The starting design is a nanobody that lies across a helix and a neighbouring strand of subtilisin inhibitor 1, from the grass family Poaceae.

Target sequence: MAGADPTRTSWPEVVGIPATPAVMKINHDRSDVAIEVLPDGTKVPKGFNAKRVRVFFDAKESQGLVVRTPVVG

Starting nanobody: QVQLQESGGGLVQAGGSLRLSCAASGYPVSKAIMGWYRQAPGKEREFVAAIEWGGNIYYADSVKGRFTISRDNAKNTVYLQMNSLKPEDTAVYYCAAFIIRGGILHKYWGQGTQVTVSS

Structure prediction before any mutation:
Amino acid sequence: MAGADPTRTSWPEVVGIPATPAVMKINHDRSDVAIEVLPDGTKVPKGFNAKRVRVFFDAKESQGLVVRTPVVG
Amino acid sequence: QVQLQESGGGLVQAGGSLRLSCAASGYPVSKAIMGWYRQAPGKEREFVAAIEWGGNIYYADSVKGRFTISRDNAKNTVYLQMNSLKPEDTAVYYCAAFIIRGGILHKYWGQGTQVTVSS
């Protein structure tokens, strides 16, 4: 079975699913990145970080659906 | 601070059952993503099951219908009931807690408990 993918930088397939399975998928693919899980609309510091993935979710819904493609940066 | 302690592993014959426990301290299991992972010799650690704060449950395809994750919030403990065990289930089983604090996902792991399924 395929293991981690250390070159992966984007997870478009998780848009529209709950943040929990999205986080689990990102962690499986890239266990070396720090994952931030943030309500949509959260102001974040500027700058690129090659070891960070931010997951923005819809805080207005109980499912907490991912609203943007999570990317490394 | 956050500590996870697995128990319940052992040797069992194929077709048998085991129940693993993960006692957590330092954070309520009801507010975390609690999960079970396993690692067989020479293989990568793989996802088995998870239960998150809203009560949603996720299983790897290889264990669906045989394994059941549950939690007891009063005891701050998560369980993995493993039925119909196969030799392929032989692995070290790890409890994991994924906890969001200040918007950051923190990952905590137990020490692991050995499950050996003999044919």

Every structure and binding effect described here, however plausible, is computed rather than measured. Residues are numbered sequentially along each chain, not by an antibody scheme.

On the target's helix, T20 meets the binder's I33, E52 and Y58, while M24 meets the binder's F47, A50 and Y58. Further along, the target's N27 lies against F98 and K107 of CDR3. That loop also pairs with the target's strand through backbone hydrogen bonds, from binder G103 to target V37 and from binder L105 to target I35. Each step makes one or two swaps in the binder and is compared with the reference, the best design so far, which at first is the starting nanobody.

The first step combines E52->W in CDR2 with L105->Y in CDR3. The glutamate rests on the target's T20, and the leucine lies against its I35. The pair is predicted to be very harmful, and the reference stays. No reliable pose emerges; the two rings may need more room than these sites offer, but neither can be blamed alone.

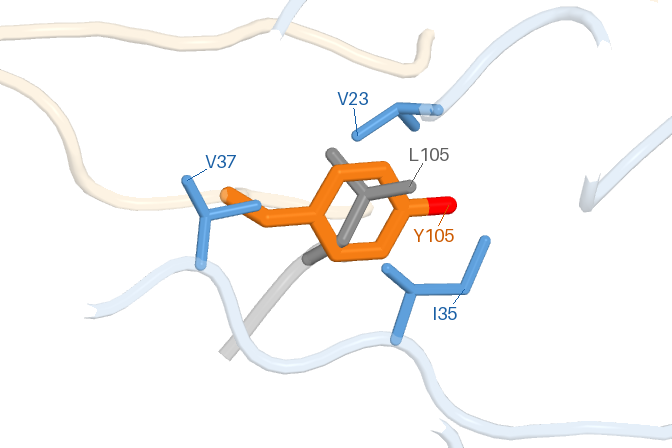
The L105->Y swap near target V23, I35 and V37, with the old side chain in gray, the new in orange and target residues in blue. Dashes in these pictures mark polar contacts in a single prediction; the discussion ignores those that don't recur across predictions.

Next come A50->F and Y58->L in CDR2, where the alanine touches target M24 and the tyrosine spans T20, P21 and M24. Together they are predicted to be harmless, but bring no clear gain and are not kept. L58 has no lasting contact, F50 meets target M24, and binder F47 leaves that methionine as F98 moves onto it from target N27. Added bulk at position 50 may offset the lost tyrosine.

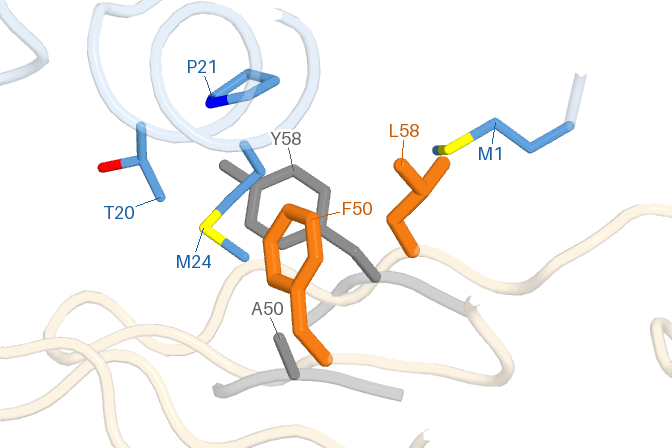
Y58->L and A50->F with target T20, P21 and M24.

E52->T shortens the side chain on target T20, while G103->K replaces the glycine bonded to target V37. By the model, this variant is far less likely to bind. It has no dependable placement, so contacts cannot show whether the lost acid or the long, charged lysine matters more.

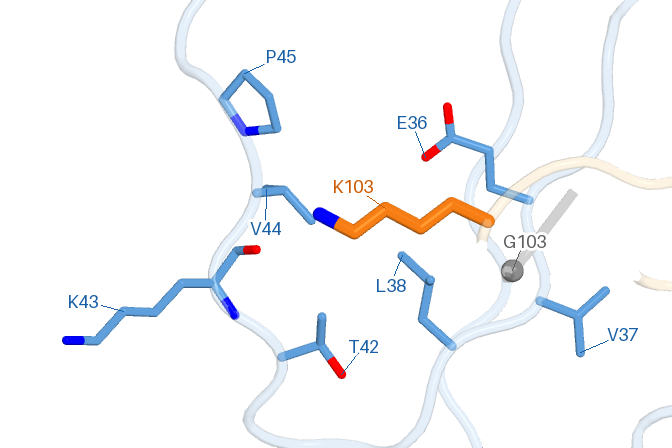
G103->K, overlaid on the reference pose, near target E36, V37 and L38.

Y58->S alone exchanges the ring over target T20, P21 and M24 for a small polar group. The swap is predicted to be severely harmful, leaving the pose uncertain. Serine retains a hydroxyl, which suggests that the tyrosine's reach and broad surface matter against the helix.

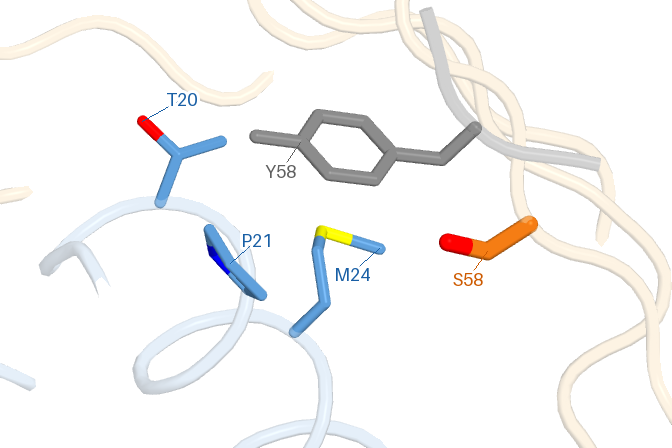
Y58->S beside target T20, P21 and M24.

G103->W and L105->W change both residues that hydrogen-bond to the target's strand, at V37 and I35. Binding becomes much less likely in the model, which finds no convincing arrangement. Backbone pairing needs a close approach, and two tryptophans plausibly obstruct it.

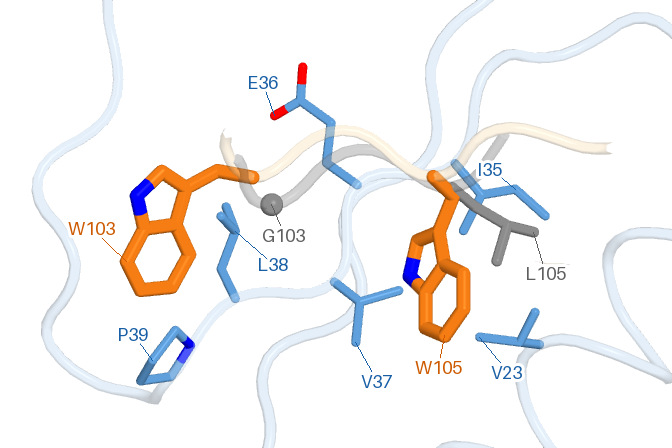
G103->W and L105->W, overlaid on the reference pose, along target I35 to P39.

N56->F alters a CDR2 residue with no steady partner on the target. The modelled interface improves, and this design becomes the reference. F56 rests against Q63 in a target loop, so the ring probably helps by covering surface that the asparagine leaves unused.

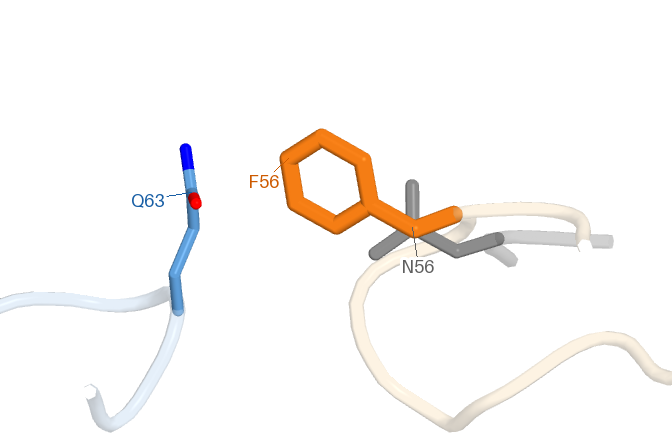
N56->F beside target Q63.

Y58->D puts an acid in place of the tyrosine, which now touches target T20 and P21. The change is predicted to be harmful and is dropped. D58 holds no steady contact and the pose shifts: binder F47 and A50 leave target M24, and F56 leaves target Q63. New contacts, including binder W53 with target T20, apparently do not make up the loss.

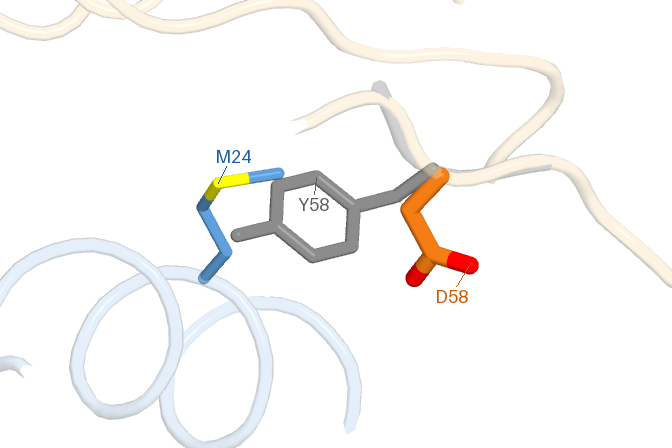
Y58->D near target M24, with the earlier binder overlaid on the variant's pose.

I33->L reshapes the CDR1 side chain on target T20, and G103->L adds bulk opposite target V37. The model makes this pair far less likely to bind. Without a trustworthy pose, altered branching at the helix cannot be separated from an effect at the strand.

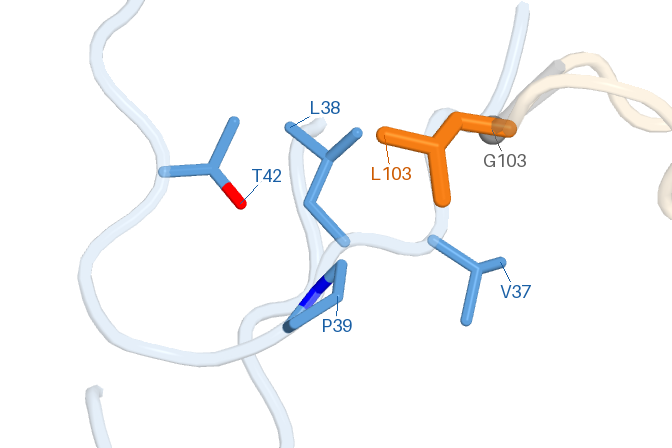
G103->L, overlaid on the reference pose, near target V37, L38 and P39.

K107->R keeps the charge of a lysine that lies against target N27 and hydrogen-bonds to it and to the backbone of S31. The modelled interface deteriorates. Arginine retains both interactions with target N27, reaches I35 and bonds to the backbone of V33 instead. These contacts do not explain the decline.

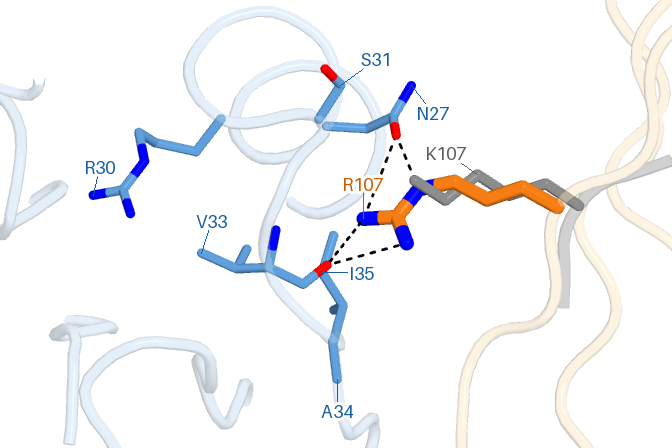
K107->R among target N27, S31, V33 and I35.

E52->D removes one methylene from the acid resting on target T20. This is predicted to be helpful, and D52 joins F56 in the reference. The aspartate still touches T20 and now hydrogen-bonds to it, probably because the shorter chain places its carboxylate better for the threonine. Nearby, binder F56 gains target S62 and binder Y58 gains target P18.

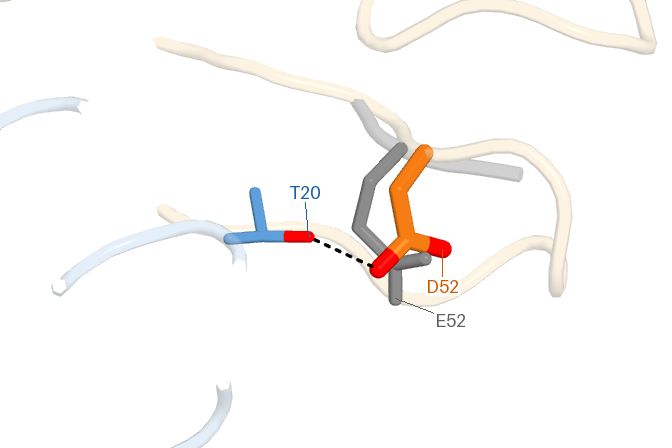
E52->D beside target T20.

H106->Y changes a CDR3 residue that has no persistent contact with the target. It is predicted to be harmless, though it is not carried forward. The tyrosine finds no partner either, which may explain the tolerance, although binder Y58 slips off target P18.

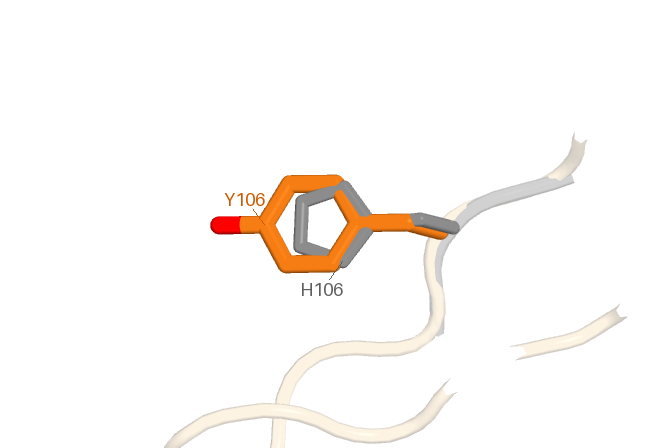
H106->Y, with no target residue near enough to draw.

F56->Y adds a hydroxyl to the ring on target S62 and Q63, and G103->L again replaces the glycine paired with target V37. The modelled interface deteriorates sharply. Y56 keeps only Q63, and binder Y58 loses target P18. L103 preserves the backbone bond and touches target L38, so a larger residue can fit here, and the contacts do not settle which swap is costly.

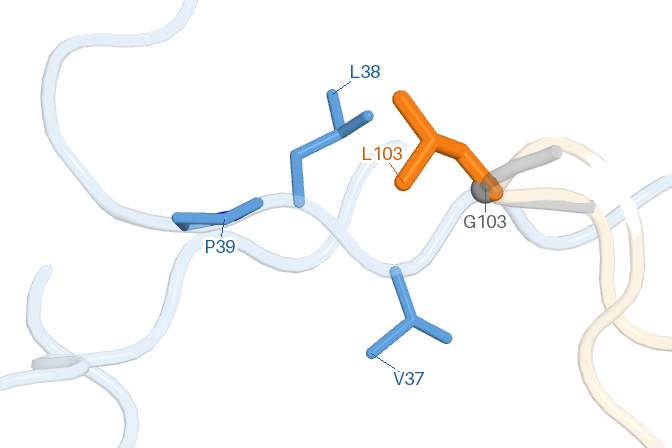
G103->L with target V37, L38 and P39.

F56->T and L105->V shrink the side chains on the target's S62 and Q63 and on its I35, respectively. The result is much less likely to bind, by the model. T56 lets go of the loop, whereas V105 keeps its hold on target I35 and adds V23. The missing ring is a plausible cause, but contacts along the helix also rearrange, and the valine may contribute.

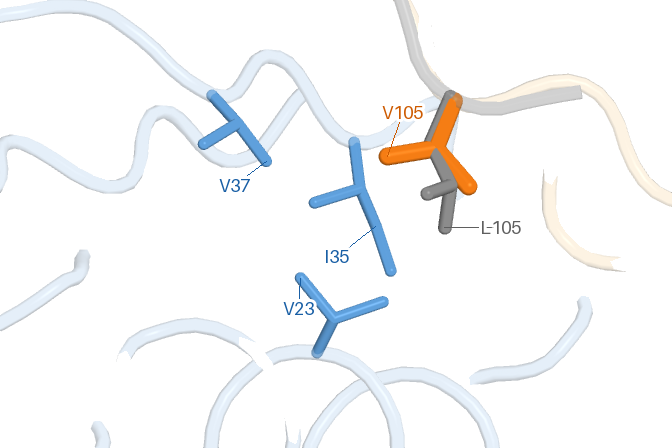
L105->V among target V23, I35 and V37.

D52->F and F56->D exchange the acid bonded to target T20 with the ring lying on target S62 and Q63. The exchange is predicted to be very harmful, and no reliable pose remains. Since overall composition is unchanged, the placement of polar and aromatic groups seems to be what counts.

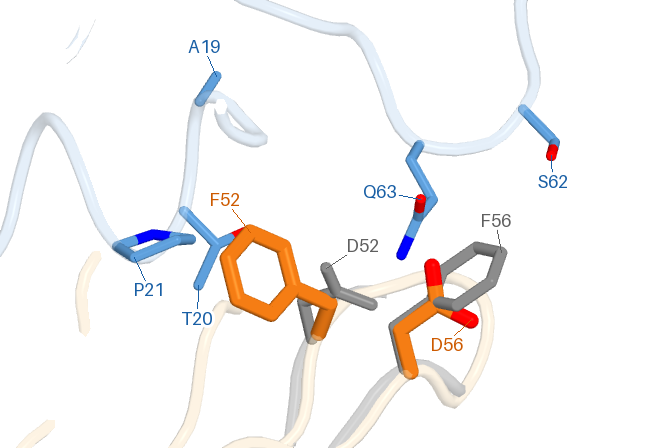
D52->F and F56->D, overlaid on the reference pose, near target T20, S62 and Q63.

I100->W enlarges the CDR3 side chain that leans on target V37. By the model, binding is far less likely, and the nanobody has no well-defined position. A space that suits isoleucine may be too tight for a rigid indole.

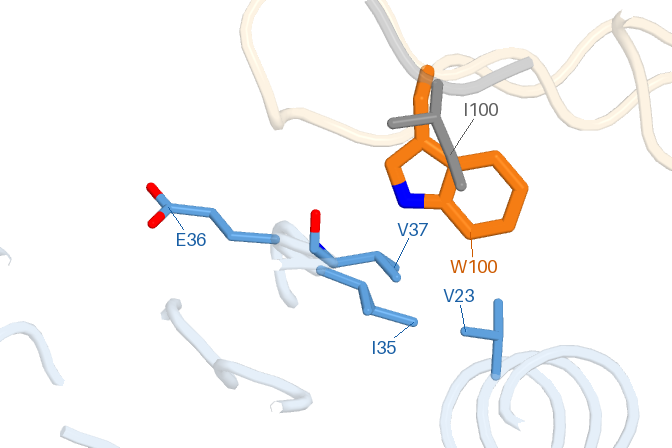
I100->W near target V23, I35 and V37.

G103->S and K107->S replace the glycine paired with target V37 and the lysine bonded to target N27 and S31. The modelled interface improves, so both serines enter the reference. S103 keeps the backbone bond, while S107 only grazes N27. Binder I33 and framework Y37 now reach target M24, and binder L105 reaches target V23. Closer nonpolar packing on the helix may outweigh the lysine's lost bonds, though neither swap can be credited alone.

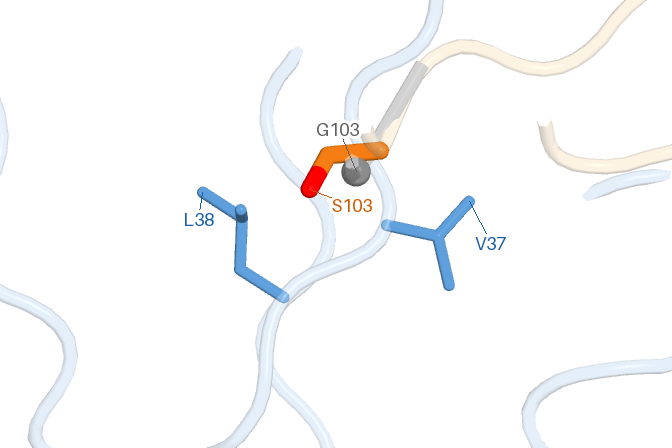
G103->S beside target V37 and L38.

F56->L removes the ring from target S62 and Q63, while I104->F enlarges a CDR3 residue that just brushes target I35 and E36. The combination is predicted to be strongly harmful. F104 settles against target A34 and E36, but L56 retains only Q63 and binder Y58 loses target P18. Poorer coverage of the loop would fit the other swaps of F56, although F104 may carry its own cost.

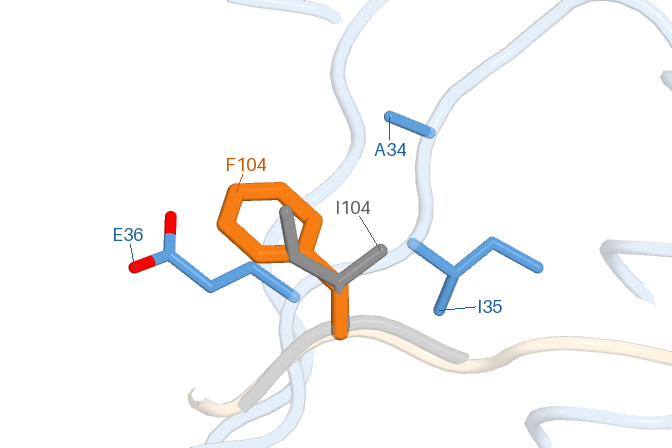
I104->F beside target A34, I35 and E36.

Y58->D returns in the current reference, where the tyrosine covers target P18, T20 and P21. The variant is far less likely to bind, by the model, and lacks a credible pose. Aromatic rings sit well against prolines, and a short, charged side chain is probably a poor substitute.

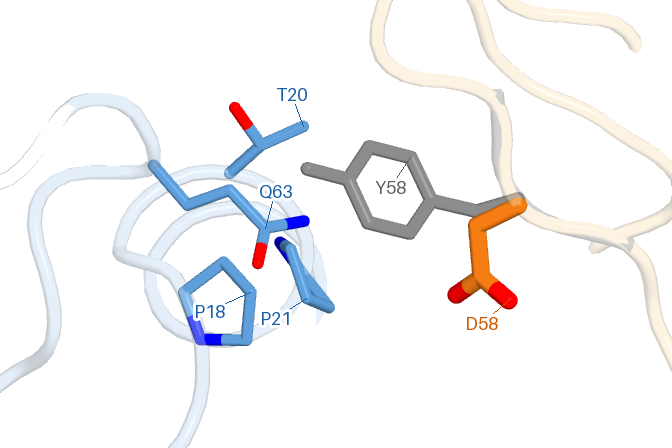
Y58->D, overlaid on the reference pose, near target P18, T20 and P21.

I33->M lengthens the side chain on target T20 and M24, and Y58->F strips the hydroxyl from the ring on target P18, T20 and P21. The modelled interface deteriorates greatly. Both new residues keep those partners, and M33 adds target V23, so the contacts offer no explanation. Methionine's flexibility and the missing hydroxyl are both possible costs.

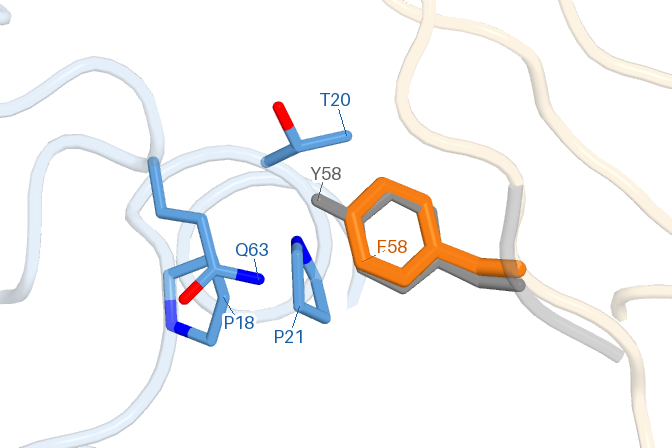
Y58->F with target P18, T20, P21 and Q63.

The best design overall carries E52->D, N56->F, G103->S and K107->S. By the model it is far more likely to bind than the starting nanobody, and its interface is predicted with confidence.

Final nanobody: QVQLQESGGGLVQAGGSLRLSCAASGYPVSKAIMGWYRQAPGKEREFVAAIDWGGFIYYADSVKGRFTISRDNAKNTVYLQMNSLKPEDTAVYYCAAFIIRGSILHSYWGQGTQVTVSS

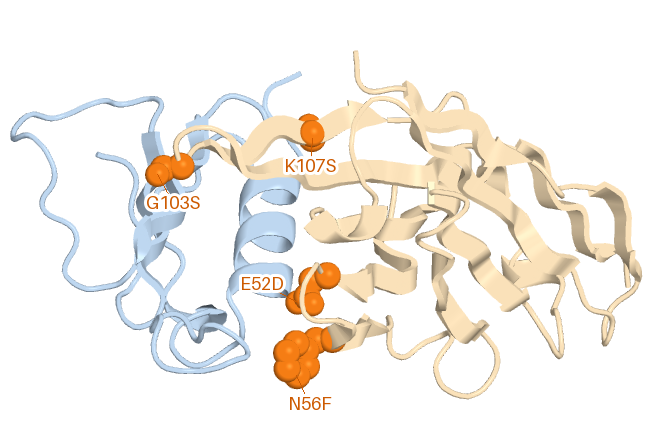
The final complex, with the target in pale blue, the binder in pale orange and the side chains changed from the start as orange spheres.

Against this target, the predictions favor a binder that surrounds the helix residue M24 with nonpolar surface, supplied here by I33, Y37, F47, A50 and F98. In CDR2 they favor a short acid at 52 to hydrogen-bond with target T20, phenylalanine at 56 against target S62 and Q63, and tyrosine at 58 across target P18, T20 and P21. In CDR3 they favor backbone pairing from positions 103 and 105 to target V37 and I35, supported by aliphatic I100 and L105, with serines at 103 and 107 favored as a pair.

They disfavor small polar or acidic residues at binder position 58, tryptophan at 100 and arginine at 107. Large residues at 103, aromatics at 52 or 105, and replacements for I33 or F56 also fare poorly in the model, but that evidence comes only from paired swaps and is less certain.